The target was a bacterial heavy-metal-associated (HMA) domain protein, and the binder was a 125-residue nanobody, numbered here sequentially along its chain. All structures and effects on binding came from computation rather than experiment.

Target sequence: MTKYTLVVDGMMCGMCESHVNDAVRKAFPVKKVTSSHSRKQTVVVAEEPIDEARLRQVIDATGYTVQSVSCEPYEKKGLFSWGK

Starting nanobody: EVQLVESGGGLVQPGGSLRLSCAASGVTLRIVTQGWFRQAPGKGREFVATHLSLGGYERTNYADSVKGRFTISRDNAGNSVYLQMNSLRAEDTAVYYCLFILYDSSTGPRFNDYWGQGTQVTVSS

This is the structural model for those sequences.
């Protein structure tokens, strides 16, 4: 799985967070998406890689600004993974 | 049902101007985003401009390629959004689509995108 961390400017409230999350869910087959206006951050987890340019474009359509995108491999971690 | 109709496209010479209009009918829900996207032949849909009004906050954004040349504006009473395009270039040639995002509170936070059918802008000498 791949985890995308986006810096998103202009979210000011919980409705702003829901707006971004809905836009991402509608555009991509994501496992998880969460947004925080206080952290200026949206985190997207997808099983298959998604096009970062398209991800930026989808969020731009909401009216918020993507300032950066980073990605990294993602592994599901639970409480029991700490005993490696 | 929500319908969006774009108008104002056409053929114009480089350096010319056009004003696009998008009128929405059937809008009974709160409008949170109004915007313009464009699609050139063989390319993906590209962001041009948005106006956001949500949670008491307003925000206007432009793609870098159009800043200083294009201006988005709106008529709240008429549920219309406009794009003034000045200093047009050949690379601005595309089908332009308007976008409205409406908020439906009836089932919790819910944002729905509505797109127009597009208007052709051709910049050619």
């Amino acid at each position: 799985m791949t985890k995308y961390t986006l810096v998103v400017d202009g979210m000011m409230c919980g409705m702003c967070e829901s707006h971004v999350n809905d836009a991402v869910r509608k555009a991509f087959p994501v496992k998880k998406v969460t947004s925080s206006h206080s952290r200026k951050q949206t985190v997207v987890v997808a099983e298959e890689p998604i096009d970062e340019a398209r991800l930026r474009q989808v969020i731009d359509a909401t009216g918020y600004t993507v300032q950066s995108v980073s990605c990294e491999p993602y592994e599901k971690k639970g409480l029991f993974s700490w005993g490696k | 049902e929500v319908q969006l109709v774009e108008s104002g496209g056409g053929l114009v010479q480089p350096g010319g101007s056009l004003r696009l209009s998008c009128a929405a009918s059937g809008v009974t829900l709160r409008i949170v985003t109004q915007g313009w996207f464009r699609q050139a032949p063989g390319k993906g849909r590209e962001f041009v401009a948005t106006h956001l009004s949500l949670g008491g906050y307003e925000r206007t954004n432009y793609a870098d390629s159009v800043k200083g040349r294009f201006t988005i504006s709106r008529d709240n009473a008429g549920n219309s959004v406009y794009l003034q395009m000045n200093s047009l270039r050949a690379e601005d040639t595309a089908v332009y689509y308007c976008l409205f995002i409406l908020y439906d509170s009836s089932t919790g936070p819910r944002f729905n995108d509505y797109w127009g059918q597009g208007t052709q802008v051709t910049v050619s000498s």

The site on the target spanned two helical stretches, one carrying M15, S18, H19, D22 and K26, the other Q57, D60, A61 and T62. Beside them lay the loop residues G10, M12, G63 and Y64 and the strand residues D9 and T65. Edited positions below always belong to the nanobody, and the residues they touched belong to the target.

## Round 1: position 52

L52->S changed a CDR2 leucine that rested against G63 and Y64. The edit was predicted to be severely damaging. No reliable pose emerged, probably because a small polar serine could not cover that loop as leucine had.

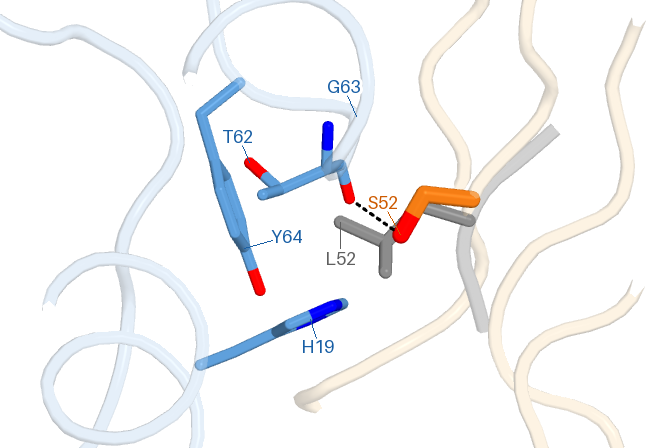
L52->S near target H19, T62, G63 and Y64, with the old side chain gray, the new one orange and target residues blue. Here and below, any dashes link polar atoms that lie close in one sampled model; the discussion ignores those that don't recur across predictions.

## Round 2: positions 108 and 109

G108->R and P109->G both fell in CDR3, where the glycine had no stable contact and the proline grazed D22. The modelled interaction was essentially unchanged, and neither edit was kept. R108 found no partner and G109 still grazed D22, suggesting that these side chains contributed little directly.

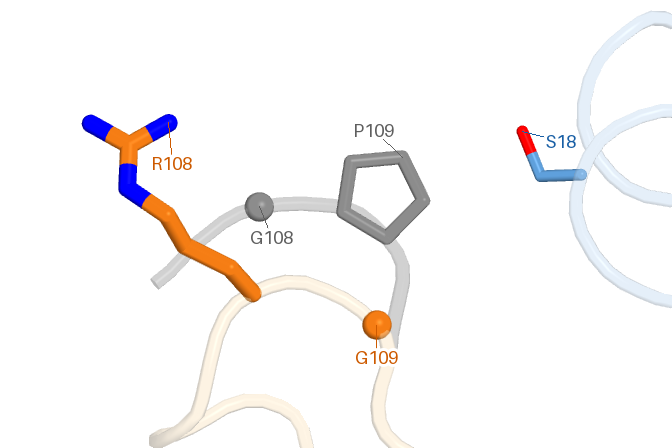
G108->R and P109->G with target S18.

## Round 3: positions 99 and 101

L99->F and I101->T altered a CDR3 leucine lying against A61 and an isoleucine brushing H19, A61 and T62. The calculation favored the pair, and this variant became the current lead. F99 stayed on A61, while T101 brushed only H19. The nanobody's F47 gained packing with Q57 and A61, and its N61 traded a hydrogen bond to the G63 backbone for one to the D60 backbone. A larger ring beside a smaller neighbor may have seated the helix better, though the edits could not be credited separately.

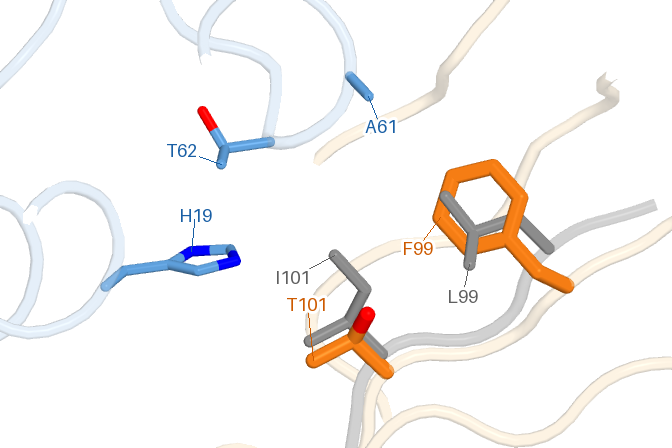
L99->F and I101->T with target H19, A61 and T62.

## Round 4: positions 30 and 113

R30->L replaced a CDR1 arginine that skimmed M15, and D113->A a CDR3 aspartate salt-bridged to K26. The pair was predicted to be tolerated, without displacing the current lead. L30 made no steady contact and A113 hardly reached K26. Nanobody T33 lost its hydrogen bond to the T62 backbone, while new bonds reached the A61 backbone and D22. The salt bridge seemed dispensable, as solvent-exposed ones often are.

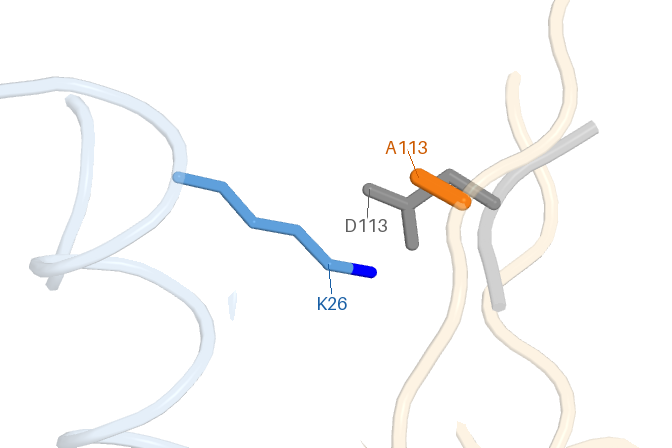
D113->A with target K26.

## Round 5: positions 99 and 101

F99->P and T101->K replaced the ring on A61 and the threonine near H19. By the model, this variant was far less likely to bind, and it was dropped. It had no dependable pose. Proline could have distorted the base of CDR3, and lysine could have forced a long, charged side chain into a tight space.

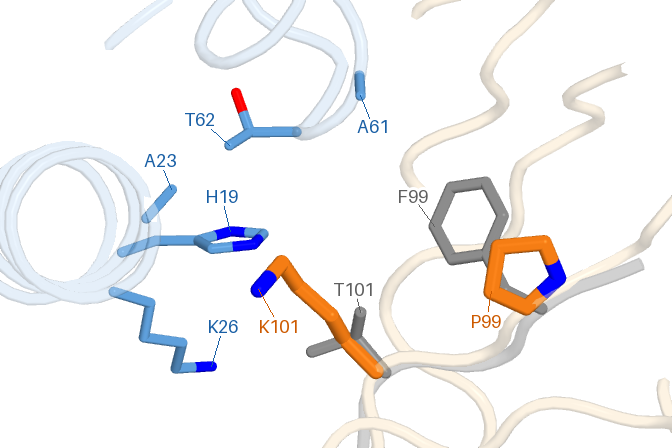
F99->P and T101->K laid onto the earlier design's pose, with target H19, A23, K26, A61 and T62.

## Round 6: positions 33 and 103

T33->D changed a CDR1 threonine hydrogen-bonded to the T62 backbone, and Y103->N a CDR3 tyrosine lying on M15. The calculation strongly disfavored them. The complex could not be placed with confidence. A carboxylate near backbone carbonyls and the loss of a ring over methionine were both plausible causes.

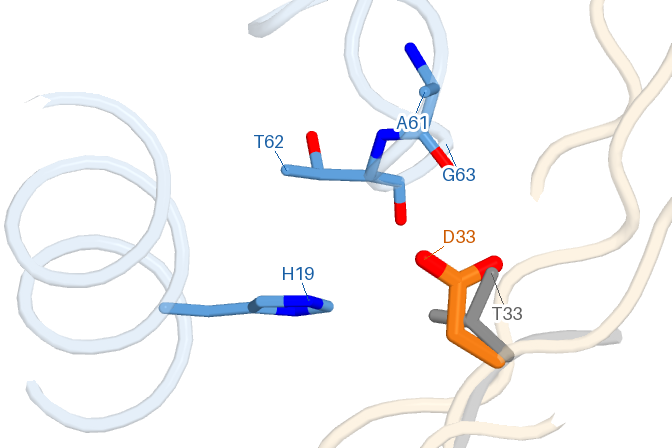
T33->D laid onto the earlier design's pose, with target H19, A61, T62 and G63.

## Round 7: positions 103 and 111

Y103->F and F111->Y moved a hydroxyl between two CDR3 rings. Y103 lay on M15, while F111 covered M15, S18 and H19 and bonded to K26 through its backbone. Predicted binding hardly moved, so the current lead stood. F103 still met M15, and Y111 packed against H19 and D22 while hydrogen-bonding to S18 and the M15 backbone. The rings apparently mattered more than the hydroxyl.

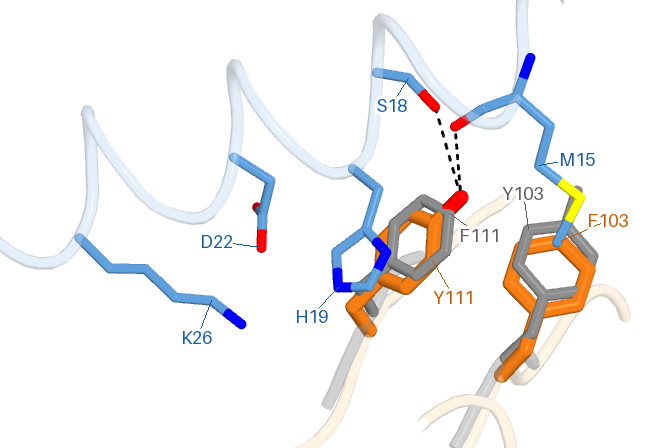
Y103->F and F111->Y with target M15, S18, H19, D22 and K26.

## Round 8: positions 32 and 111

V32->I enlarged a CDR1 valine that lightly touched M15 and H19, and F111->Y again altered the ring on that helix. The modelled interaction got much weaker, and the variant was discarded. No trustworthy pose remained to explain why. Since Y111 had just been tolerated, the two larger side chains may have crowded each other near H19.

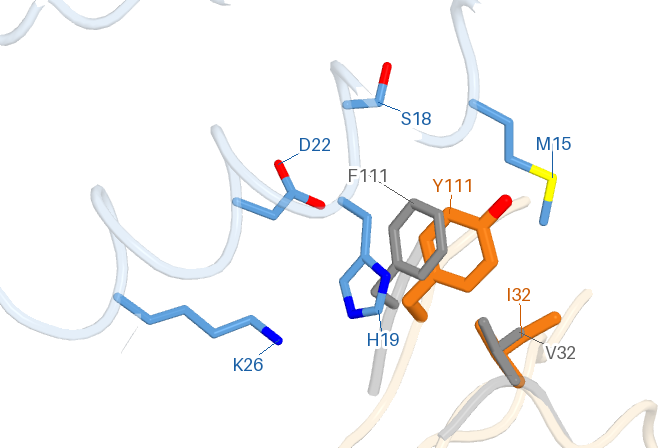
V32->I and F111->Y laid onto the earlier design's pose, with target M15, S18, H19, D22 and K26.

## Round 9: positions 52 and 111

L52->M replaced the leucine on G63 and Y64, and F111->P the ring over M15, S18 and H19. Together they were predicted to be very damaging and were not kept. M52 shifted to T62 and Y64, while P111 retained only the backbone bond to K26. The lost aromatic packing was the likelier cause, although methionine may have contributed.

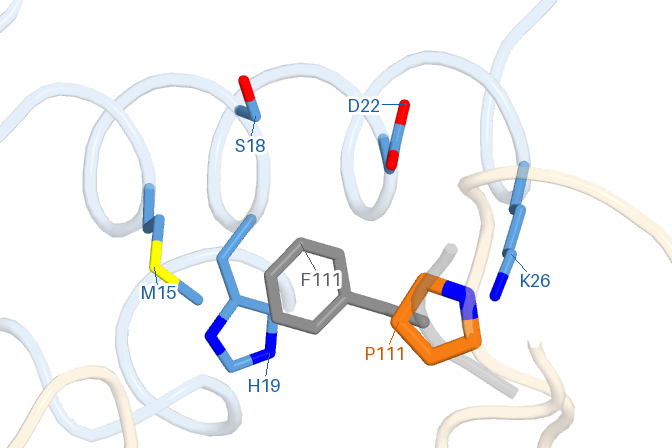
F111->P with target M15, S18, H19, D22 and K26.

## Round 10: position 59

R59->M changed a CDR2 arginine that formed a salt bridge with D9, lay against G10, and hydrogen-bonded to T65 and the G63 backbone. The modelled interaction got weaker, leaving the current lead in place. M59 only grazed G10 and G63, and nanobody N61 lost its bond to T65. Methionine offered length, but evidently could not replace the charged, hydrogen-donating tip.

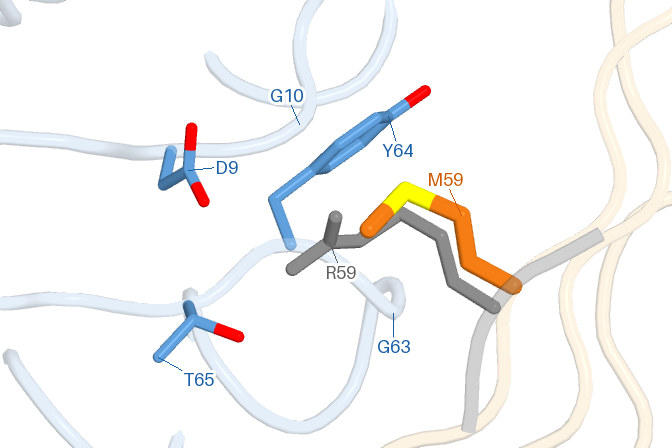
R59->M with target D9, G10, G63, Y64 and T65.

## Round 11: positions 50 and 59

T50->V altered a CDR2 threonine that touched A61 and hydrogen-bonded to the D60 backbone, while R59->F removed the arginine reaching D9, G63 and T65. This variant was much less likely to bind, by the model, and was set aside. It found no convincing pose, presumably because neither new side chain could supply those polar contacts.

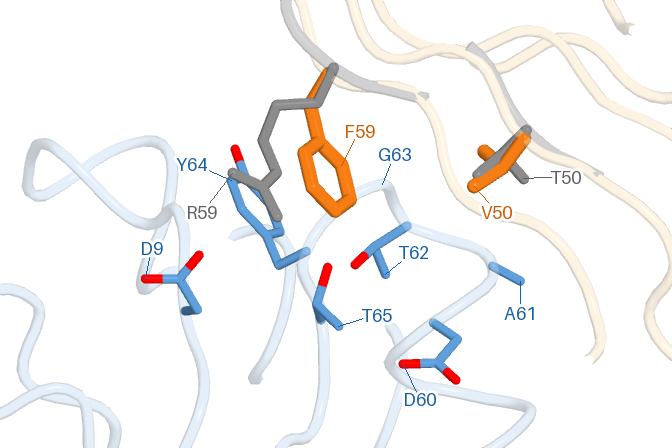
T50->V and R59->F laid onto the earlier design's pose, with target D9, D60, A61, T62, G63, Y64 and T65.

## Round 12: positions 30 and 113

R30->Y and D113->Q revisited the arginine skimming M15 and the aspartate paired with K26. The calculation was indifferent, and the current lead stayed. Neither new residue held a steady contact. As in round 4, nanobody T50 gained a bond to the A61 backbone and T33 lost its bond to T62. Again the salt bridge looked expendable.

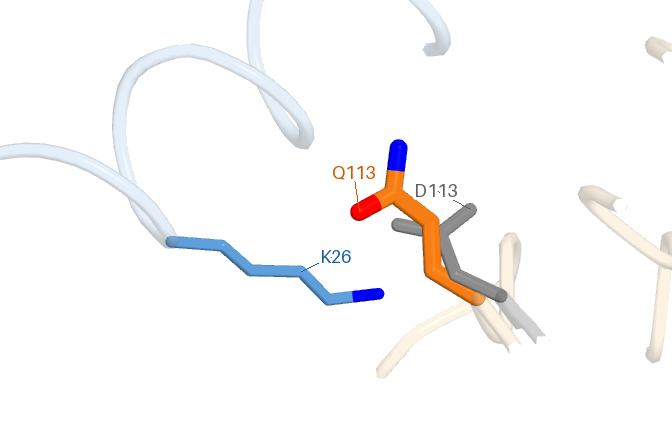
D113->Q with target K26.

## Round 13: positions 50 and 103

T50->L replaced the threonine against D60 and A61, and Y103->F the tyrosine on M15. The pair was heavily disfavored by the calculation and went no further. No pose was reliable. F103 had been tolerated in round 7, so suspicion fell on leucine, which added bulk and removed a hydroxyl close to the target backbone.

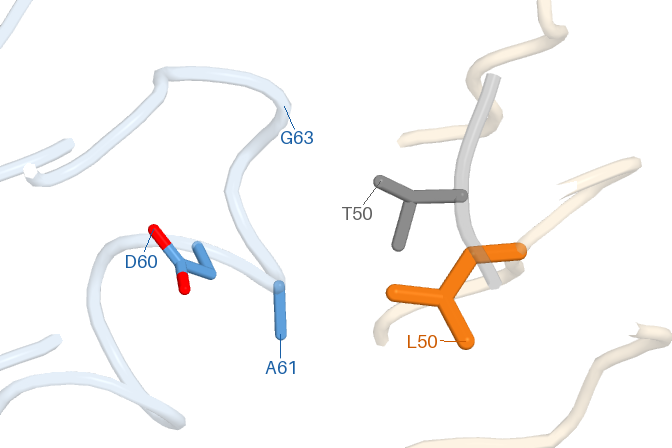
T50->L with target D60, A61 and G63.

## Round 14: position 113

D113->F put a ring in place of the aspartate paired with K26. The edit was predicted to be advantageous and was carried into the current lead. F113 lay across D22, A23 and K26. The surrounding hydrogen bonds shifted much as they had with alanine, which had brought no predicted gain, so the new packing was the likely reason. Even charged residues offer nonpolar surface along their carbon chains.

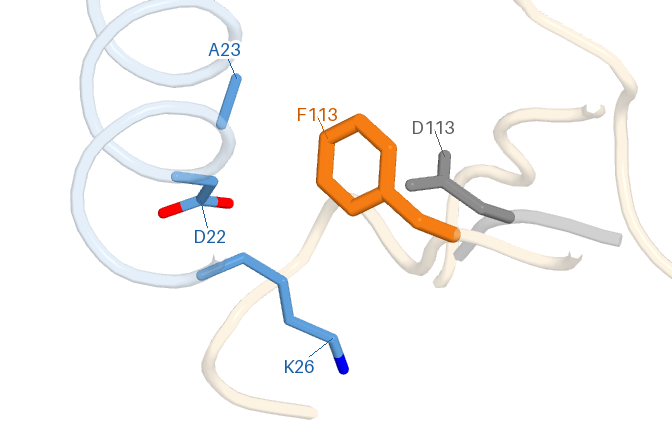
D113->F with target D22, A23 and K26.

## Round 15: positions 33 and 101

T33->H and T101->E replaced two threonines, one now resting on T62 and the other brushing H19. Predicted binding fell sharply, and both edits were dropped. With no credible pose, the cause was uncertain, but a ring or a charge may have been too much for the space between the helices.

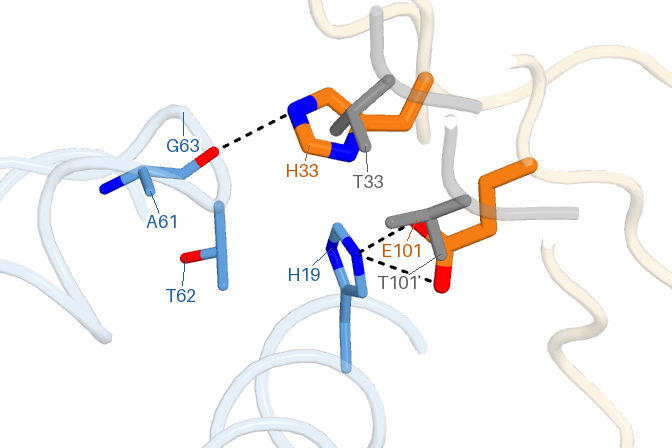
T33->H and T101->E with target H19, A61, T62 and G63.

## Round 16: positions 32 and 111

V32->I changed the valine grazing H19, and F111->S the ring covering M15, S18, H19 and D22. The modelled interaction became far weaker, so the current lead remained. I32 packed against H19, but S111 kept only the backbone bond to D22. As with proline, losing the ring probably left the helix uncovered.

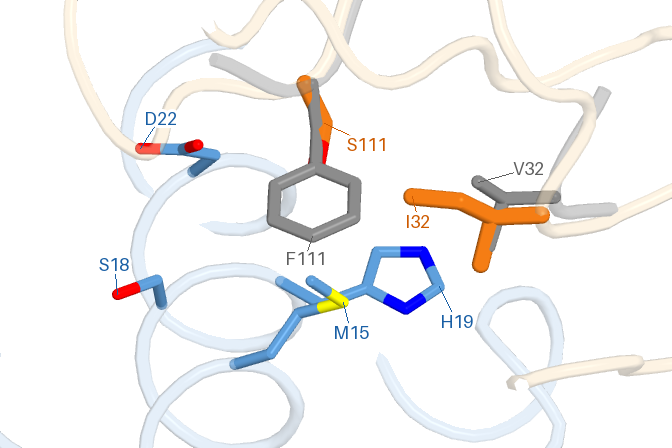
V32->I and F111->S with target M15, S18, H19 and D22.

## Round 17: positions 59 and 113

R59->T shortened the arginine contacting G10, G63 and T65, and F113->Y added a hydroxyl to the ring on D22, A23 and K26. This combination was predicted to be highly damaging and was rejected. T59 scarcely reached G63, Y113 retained only K26, and nanobody Y57 lost its bond to the G10 backbone. Removing arginine probably hurt, as in round 10, but tyrosine's share was unresolved.

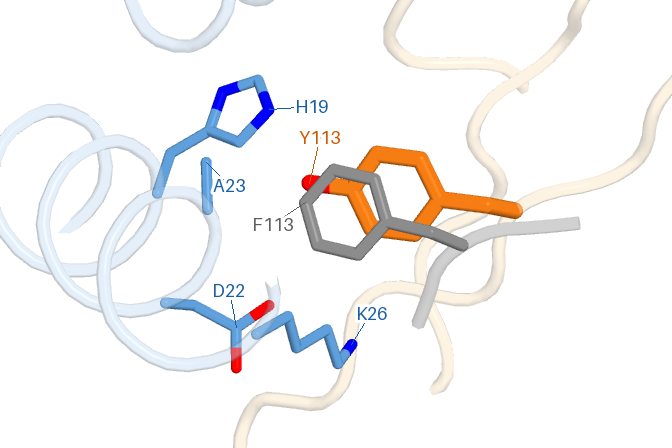
F113->Y with target H19, D22, A23 and K26.

## Round 18: positions 32 and 108

V32->I enlarged the valine near H19, and G108->R replaced a glycine with no stable contact. By the model, the variant was more likely to bind, and it became the current lead. I32 lightly touched M15 and H19, R108 had no steady partner, and nanobody N61 regained its bond to the G63 backbone. These small changes did not clearly explain the result, though they showed that I32 could be accommodated with F111 intact.

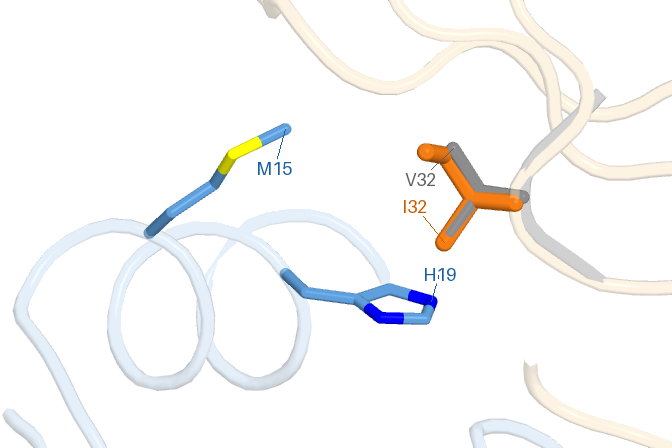
V32->I with target M15 and H19.

## The final design

The round 18 variant was the best overall, carrying V32->I, L99->F, I101->T, G108->R and D113->F. Its modelled interaction was much stronger than that of the starting nanobody, and its interface was predicted with confidence.

Final sequence: EVQLVESGGGLVQPGGSLRLSCAASGVTLRIITQGWFRQAPGKGREFVATHLSLGGYERTNYADSVKGRFTISRDNAGNSVYLQMNSLRAEDTAVYYCFFTLYDSSTRPRFNFYWGQGTQVTVSS

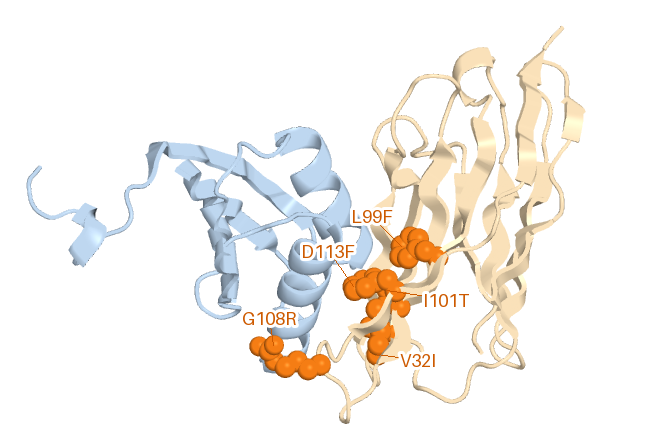
The final complex, with the target pale blue, the nanobody pale orange and side chains that differ from the start as orange spheres.

## What this target wants

The predictions favored aromatic cover from CDR3 along the target helix running from M15 to K26: a ring at nanobody position 111, phenylalanine at 113, and probably a ring at 103. Around target A61, they favored nanobody F99 paired with T101, supported by framework F37 and F47. At the target's loop and strand edge, they favored leucine at 52 and arginine at 59, with nanobody N61 adding hydrogen bonds.

The calculations argued against shrinking 52 or 111 and against replacing R59. Small threonines at 33, 50 and 101 looked safer than bulky or charged residues, although those were tested only in paired edits. Nanobody positions 30, 108 and 109 appeared permissive, and the salt bridge to target K26 was predicted to be worth less than a phenylalanine lying across the same spot.